The target is the cell division protein ZapA from Pseudomonadota: MPLVNVMVNGRAYTIACDEGEEEHLKGLAAQVDLKAREVLSSVGQVGDARMMLMAALLMADEHQEMSGKIAAGSVSEGEKKSLHLRAEEAESTAADALESAAKRLEDIAARLAHA

The starting antibody Fv, with its heavy chain (HC) and light chain (LC) each numbered sequentially: VH: DVQLQESGPSLVKPSQTLSLTCSVTGDSITNNQWSWIRKFPGNRLEYMGYVYNEENTYYNPSLKSRISITRDTSKNQYYLDLNSVTTEDTATYYCANYPLDYWGQGTLVTVSA VL: DIVLTQSPATLSVTPGNSVSLSCRASQSILDYLHWYQQKSHESPRLLIKYASTLESGIPSRFSGSGSGTDFTLSINSVETEDFGMYFCQQPWDMPFTFGGGTKLEIK

Co-folded model of the target and the binder:
């Protein structure tokens, strides 16, 4: 099981992933890091936990807005399909990242219990 | 504005440990991650690593576990220890914040017998 | 490690003329590329972050462009204070790496 380093707000996090997912996870981390960059530009330095929460809230808000546009019929049928595909890709990306992080934390906890 | 200042010996003998201190003013060391970078003769820059806290550090694999970066929040300082130095470790050593926009003035460390 | 290749190694220019400096990455790093200036006996000074964002306090004659693997720093109407070394640096993956530098000197 390969390990990959991802970067958010200048810190490296080592997470386990399936073979072939390394570049995908780096791309997801870059999307999270882009929101962190927006938080810093908007409100300046905040604590790490608050910065990560604000970045996650921005991503959630963007996802909700895209889903709302599809439901409200505010775009053409072609634009609806395009937005839906992007929203599904973002959801799948976020879900995969969260599952990988959770699995890695469980693996670390198991290793520490047996060390 | 954040200010960083390196301090430590300018001459170290081979096989000894190179120890440097970075003093940070204008911000709390707990609010960022803090890096060491060195510049060799010939203008090659090498990122050595960072400390964020005691459980989140990074060290460049090129240094083969010779490196330790630690901090003391009560003094608002962080430190570089580089073990078993050779003449190849002669360089100007810089401390810097993330995203490497504030740097110290640099300190030349020469490793020679 | 991600290798950053800067060209040219030395660039001679008459003040008032414009120049472009190149940095190429060994793999895609999106826009994760910073530019630094370093004059003799000084520490590096950040000029451009994330390929194209001008750092606060840097003159507008500096600009950056590019993404992926090919990046450019442009200096319009070079001034005498601009002579020195220029480095690119990637914060995409650890270890962070620097280019070999371009020396900008008076013609």
């Amino acid at each position: 099981m390969p390990l990959v380093n991802v970067m958010v707000n200048g810190r490296a996090y080592t997470i386990a992933c399936d073979e072939g997912e390394e570049e995908h996870l780096k791309g997801l981390a870059a999307q999270v890091d882009l929101k962190a960059r927006e938080v810093l530009s908007s409100v300046g330095q905040v604590g790490d936990a608050r910065m990560m929460l604000m970045a996650a809230l921005l991503m959630a808000d963007e996802h909700q807005e895209m889903s709302g546009k599809i439901a409200a019929g505010s775009v053409s049928e072609g634009e609806k399909k395009s937005l839906h595909l992007r929203a599904e890709e973002a959801e799948s990306t976020a879900a995969d990242a969260l599952e990988s992080a959770a699995k890695r934390l469980e693996d670390i906890a198991a290793r520490l219990a047996h060390a | 504005d954040v200010q960083l200042q390196e301090s430590g010996p300018s001459l170290v003998k081979p096989s000894q440990t190179l120890s440097l201190t970075c003093s940070v003013t204008g911000d709390s060391i707990t609010n960022n991650q803090w890096s060491w970078i060195r510049k060799f003769p010939g203008n090659r820059l090498e990122y050595m690593g960072y400390v964020y806290n005691e459980e989140n550090t990074y060290y460049n694999p090129s240094l083969k576990s010779r490196i330790s970066i630690t901090r003391d929040t009560s003094k608002n300082q962080y430190y570089l220890d580089l073990n078993s130095v050779t003449t190849e470790d002669t360089a100007t050593y810089y401390c810097a914040n993330y995203p490497l926009d504030y740097w110290g003035q640099g300190t030349l460390v020469t490793v020679s017998a | 490690d991600i290798v950053l290749t800067q060209s040219p190694a030395t660039l001679s220019v008459t003040p008032g003329n414009s120049v472009s400096l190149s940095c190429r990455a060994s793999q895609s790093i999106l826009d994760y590329l910073h530019w630094y200036q370093q004059k003799s006996h000084e520490s590096p000074r950040l000029l451009i972050k994330y390929a194209s964002t001008l750092e606060s306090g840097i003159p507008s004659r500096f600009s950056g462009s590019g993404s992926g693997t090919d990046f450019t720093l442009s200096i319009n109407s070079v001034e005498t204070e601009d002579f020195g070394m220029y480095f690119c640096q990637q914060p995409w993956d650890m270890p962070f790496t620097f280019g070999g530098g371009t020396k900008l000197e008076i013609k």

All structures here are predictions, and the binding outcomes are computed from them rather than measured.

## Round 1: Three aromatics and a methionine

Q: HC Y98 rests on target N9 and G10, hydrogen bonding to the G10 backbone. LC Y32 hydrogen bonds to target D33, LC W92 lies against target K26 and A30, and LC M94 against target M7. What does HC Y98->F / LC Y32->L / LC W92->F / LC M94->K do?

A: Predicted binding is far weaker, with no reliable pose. Losing the tyrosine hydroxyls or putting a charge beside target M7 could each contribute.

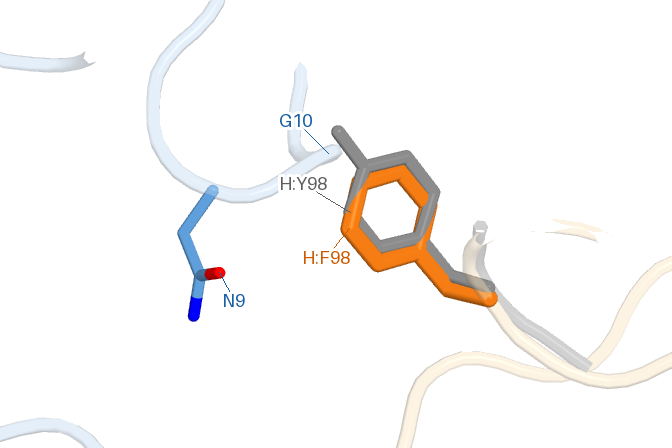
HC Y98->F overlaid on the parent pose near target N9 and G10, with the old side chain gray, the new one orange and target residues blue. Here and below, any dashes link polar atoms that lie close in one sampled model; the text follows the consensus of the predictions, so the two can differ.

## Round 2: HC 33 and the light-chain loops

Q: HC Q33 touches target G10 and hydrogen bonds to its backbone. LC L30 grazes target A30, LC Y50 leans on target R37, and LC W92 covers target K26 and A30. How does HC Q33->L / LC L30->I / LC Y50->N / LC W92->Q fare?

A: The set is computed to be very unfavorable, and its placement is uncertain. Leucine cannot make glutamine's side-chain hydrogen bond, and the small amides offer less packing surface than the rings, though no replacement can be singled out.

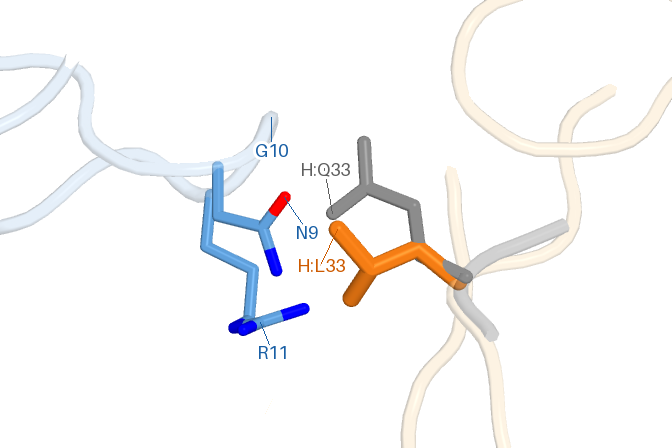
HC Q33->L overlaid on the parent pose beside target N9, G10 and R11.

## Round 3: Polar contacts on both chains

Q: HC Q33 and HC Y98 hydrogen bond to the target G10 backbone, while LC D31 and LC D93 form salt bridges with target R37 and K26, respectively. What about HC Q33->Y / HC Y98->F / LC D31->N / LC D93->S?

A: This is a much poorer predicted binder, lacking a dependable pose. Neutralizing the aspartates while disturbing the G10 contacts probably removes too much at once.

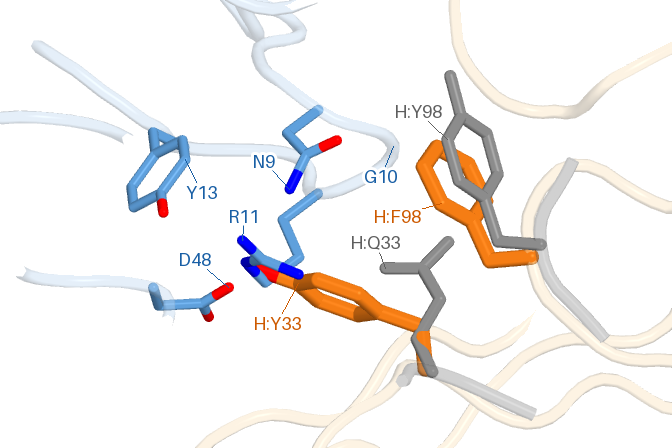
HC Y98->F / HC Q33->Y overlaid on the parent pose among target N9, G10, R11, Y13 and D48.

## Round 4: A proline in CDR-H3

Q: HC P99 has no consistent contact with ZapA. Does HC P99->N matter?

A: It is predicted to weaken binding, and the pose becomes uncertain. Contacts do not explain this. Proline restricts the backbone, so it may help shape the loop in this arrangement.

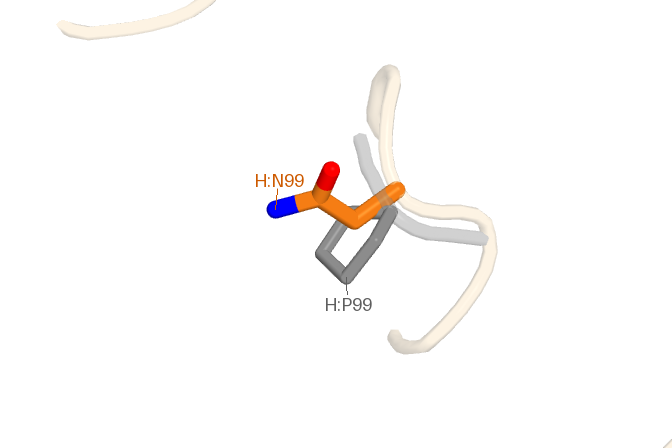
HC P99->N overlaid on the parent pose, with no target residue near enough to draw.

## Round 5: The hydroxyl at LC 50

Q: LC Y50 lies against target R37. What happens with LC Y50->F?

A: The replacement is predicted to be harmless but brings no clear gain, so the parent sequence stays. Phenylalanine keeps the R37 contact, suggesting that the hydroxyl is dispensable.

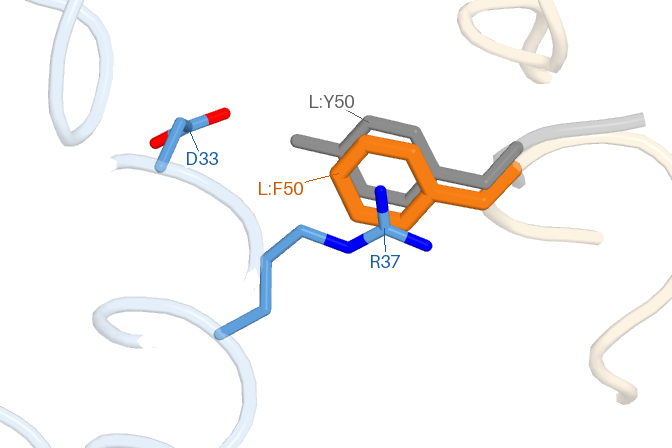
LC Y50->F beside target D33 and R37.

## Round 6: A tyrosine in CDR-L1

Q: LC Y32 hydrogen bonds to target D33, on a helix. What follows from LC Y32->P?

A: It is predicted to be very harmful, and the model finds no convincing pose. Proline has no hydroxyl to offer the carboxylate and may also distort the loop.

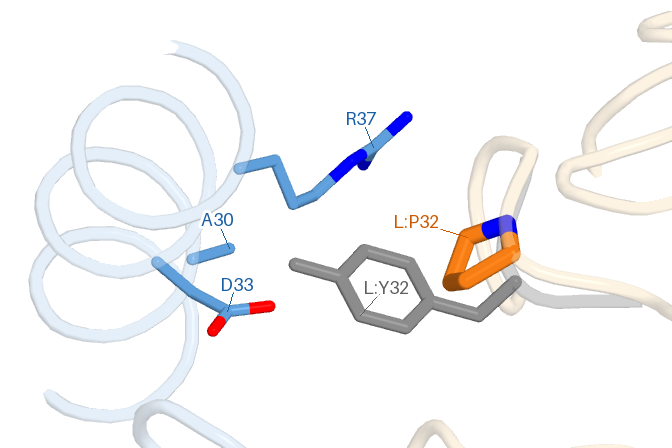
LC Y32->P overlaid on the parent pose near target A30, D33 and R37.

## Round 7: Lysine at HC 50

Q: In CDR-H2, HC Y50 sits against target R11 and hydrogen bonds to the target A12 backbone, on a strand. How does HC Y50->K compare?

A: Predicted binding is much weaker, with no trustworthy placement. Lysine likely fills the ring's space poorly, and its positive charge may repel R11.

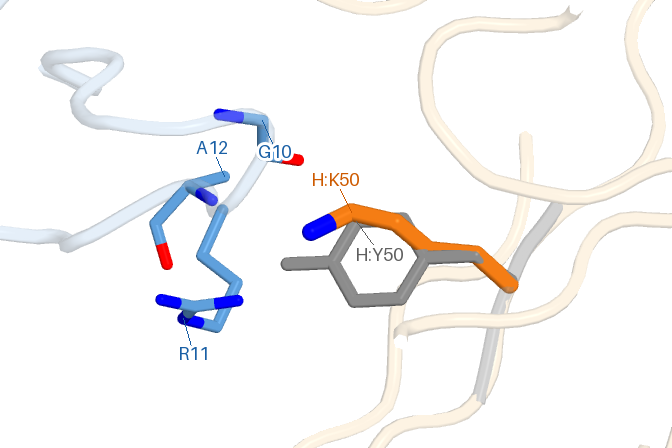
HC Y50->K overlaid on the parent pose beside target G10, R11 and A12.

## Round 8: A charge in CDR-H1

Q: HC N31 only brushes target Q45. What does HC N31->D change?

A: It is computed to be favorable and joins the parent sequence. HC D31 nestles against target Q45, V46 and G47, and HC N32 now packs against Q45 too. No salt bridge appears, so the gain may come from closer seating of the loop.

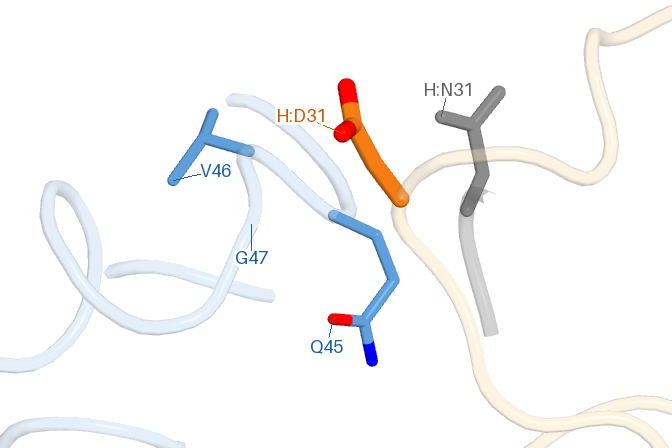
HC N31->D next to target Q45, V46 and G47.

## Round 9: Reshuffling size and charge

Q: HC N32 now hydrogen bonds to target Q45, and HC Q33 to target R11 and the G10 backbone. LC Y50 rests on target R37, and LC D93 pairs with target K26. What comes of HC N32->Y / HC Q33->L / LC Y50->D / LC D93->W?

A: The combination is predicted to weaken binding sharply, leaving the pose unresolved. Lost polar contacts and added bulk are both plausible causes. Any attraction between LC D50 and target R37 appears insufficient to compensate.

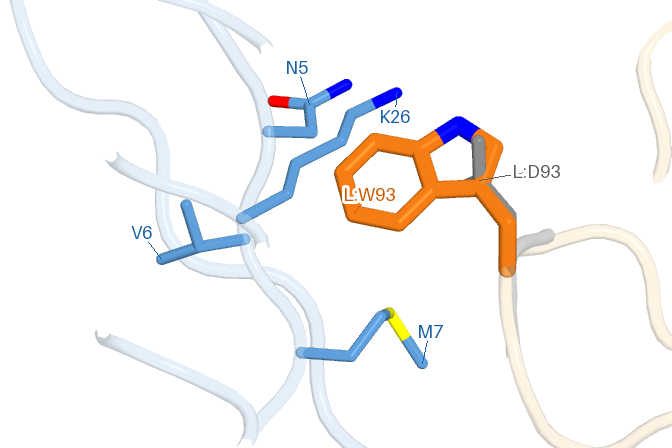
LC D93->W overlaid on the parent pose near target N5, V6, M7 and K26.

## Round 10: HC 99 with a new parent

Q: HC P99 still makes no lasting target contact. What does HC P99->N do alongside HC D31?

A: Here it is computed to be strongly unfavorable, again without a reliable pose. As in round 4, an indirect effect on loop shape is possible.

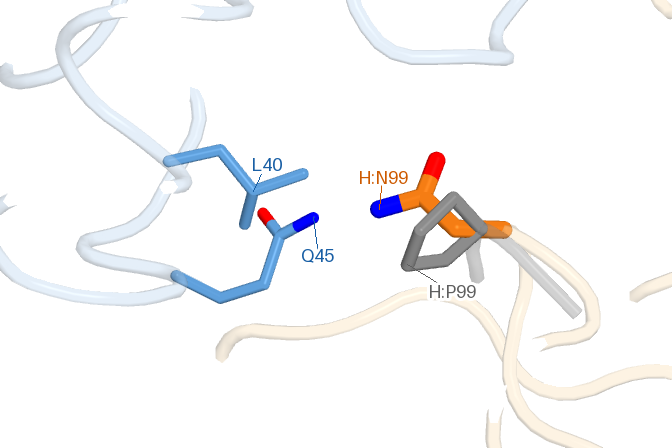
HC P99->N overlaid on the parent pose, with target L40 and Q45.

## Round 11: A branched side chain at HC 98

Q: HC Y98 lies on target N9 and G10 and hydrogen bonds to the G10 backbone. What is the effect of HC Y98->I?

A: The variant is a better predicted binder and becomes the parent sequence. The pose shifts, and HC I98 meets target M7. The HC D31 backbone now hydrogen bonds to target R11, while HC Q33 packs against R11 and hydrogen bonds to the target A12 backbone. HC D31 leaves target V46 and G47, and HC N32 stops packing on target Q45.

A smaller, nonpolar side chain suits methionine and may let the heavy chain settle against the strand, outweighing the lost contacts.

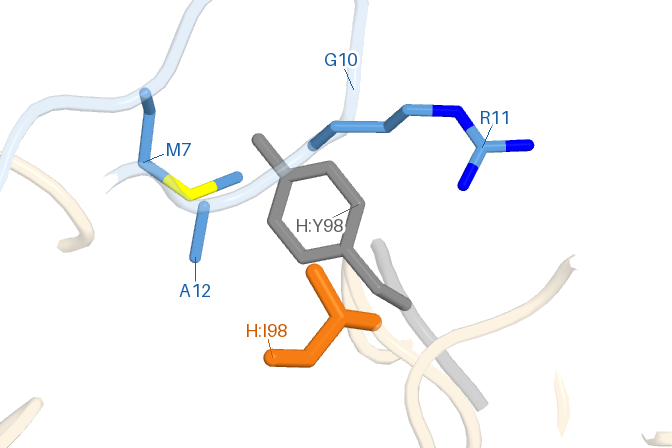
HC Y98->I near target M7, G10, R11 and A12, with the old binder overlaid on the new pose.

## Round 12: Acid to amide at LC 31

Q: LC D31 forms a salt bridge with target R37. How does LC D31->N fare?

A: Predicted binding is far weaker. LC N31 makes no stable contact with ZapA. Since the side chains are nearly the same size, the negative charge is probably what counts.

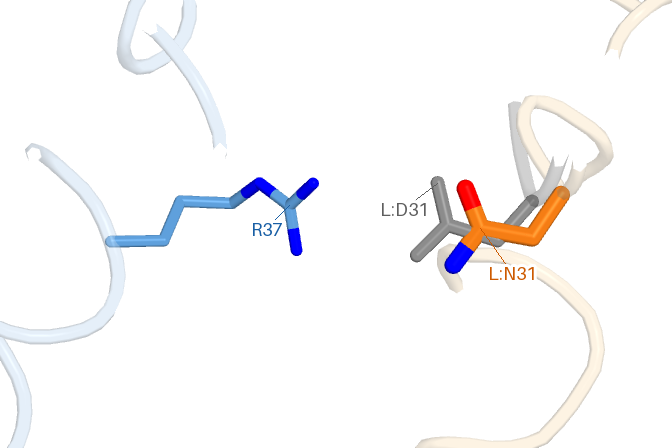
LC D31->N beside target R37.

## Round 13: Aromatic replacements

Q: HC Y52 skims target R11, HC P99 now touches target G10, and LC D31 pairs with target R37. LC W92 covers target K26 and A30, with its backbone hydrogen bonded to K26. What about HC Y52->F / HC P99->Y / LC D31->Y / LC W92->Y?

A: The result is a far poorer predicted binder whose pose is uncertain. Given round 12, losing the LC D31 charge is a likely contributor, though the other replacements may add to it.

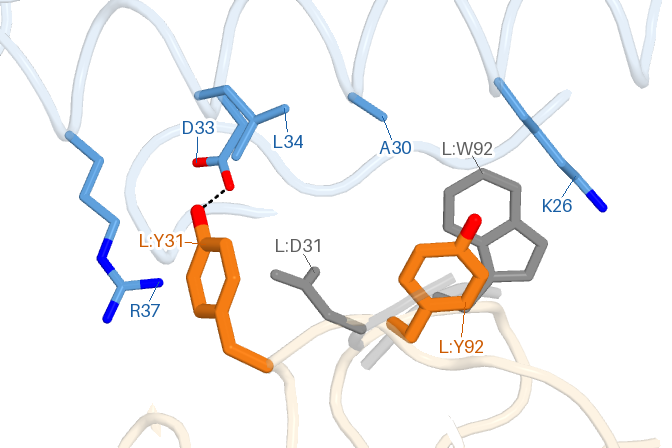
LC W92->Y / LC D31->Y near target K26, A30, D33, L34 and R37.

## Round 14: Mostly aliphatic replacements

Q: The HC D31 backbone hydrogen bonds to target R11, and HC N56 has no regular partner. LC Y50 rests on target R37 and LC M94 on target N5. What does HC D31->I / HC N56->T / LC Y50->L / LC M94->I do?

A: It is predicted to be very harmful. The replaced positions keep their contacts, although HC I98 loses target M7. That hardly explains so large a drop; removing the HC 31 charge or the LC 50 ring may also matter.

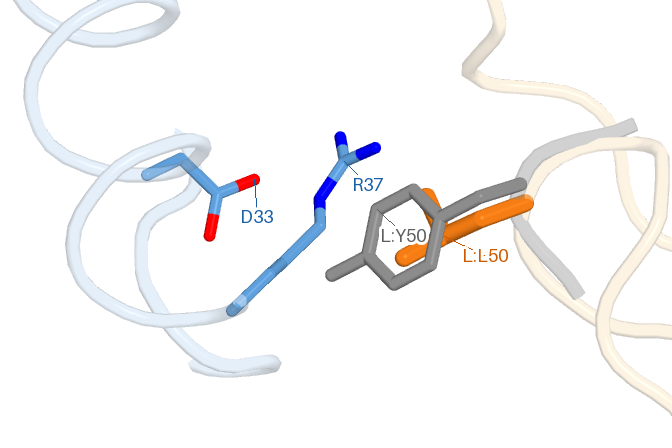
LC Y50->L beside target D33 and R37.

## Round 15: Two prolines, an amide and a ring

Q: HC N32 grazes target R11, HC P99 touches target G10, LC Y50 leans on target R37, and LC P91 brushes target M7. How does HC N32->D / HC P99->N / LC Y50->F / LC P91->T turn out?

A: Predicted binding is stronger, and all four replacements are kept. HC N99 stays against target G10 and adds a hydrogen bond to its backbone, while HC I98 gains target A12. The other replaced positions keep their contacts. LC D93 packs less on target K26 but retains the salt bridge.

HC P99->N was predicted to be harmful in rounds 4 and 10. The shift in round 11 may have brought a partner within its reach, but the gain cannot be assigned to any one replacement.

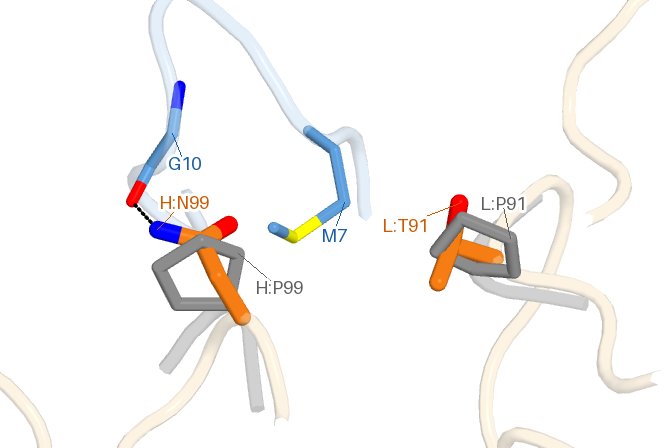
HC P99->N / LC P91->T near target M7 and G10.

## What the predictions favor

The best design carries HC N31->D / HC N32->D / HC Y98->I / HC P99->N / LC Y50->F / LC P91->T. It has a confidently modelled interface and far stronger predicted binding than the start.

Its sequence is: VH: DVQLQESGPSLVKPSQTLSLTCSVTGDSITDDQWSWIRKFPGNRLEYMGYVYNEENTYYNPSLKSRISITRDTSKNQYYLDLNSVTTEDTATYYCANINLDYWGQGTLVTVSA VL: DIVLTQSPATLSVTPGNSVSLSCRASQSILDYLHWYQQKSHESPRLLIKFASTLESGIPSRFSGSGSGTDFTLSINSVETEDFGMYFCQQTWDMPFTFGGGTKLEIK

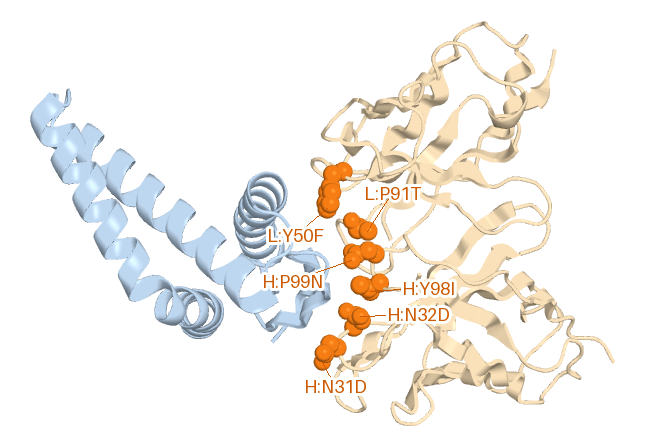
The whole final complex, with ZapA pale blue, the binder pale orange and side chains that differ from the start as orange spheres.

Along ZapA's helix, the predictions favor acids at LC 31 and LC 93, facing target R37 and K26, with the firmest evidence for LC 31. Aromatics complete this side: LC Y32 hydrogen bonds to target D33, tyrosine or phenylalanine at LC 50 lies on R37, and LC W92 covers K26 and target A30.

Along the strands and neighboring loop, they favor compact nonpolar packing and backbone hydrogen bonds. HC I98 and LC F96 meet target M7, and HC Y50 rests on target A12. The amides of HC Q33 and HC N99 reach the backbone at target A12 and G10, respectively, and HC D31 offers its own backbone to target R11.

The predictions argue against neutralizing LC D31, placing lysine at HC 50 or proline at LC 32, and changing many established contacts together. Asparagine at HC 99 appears to suit only a setting where it can reach target G10.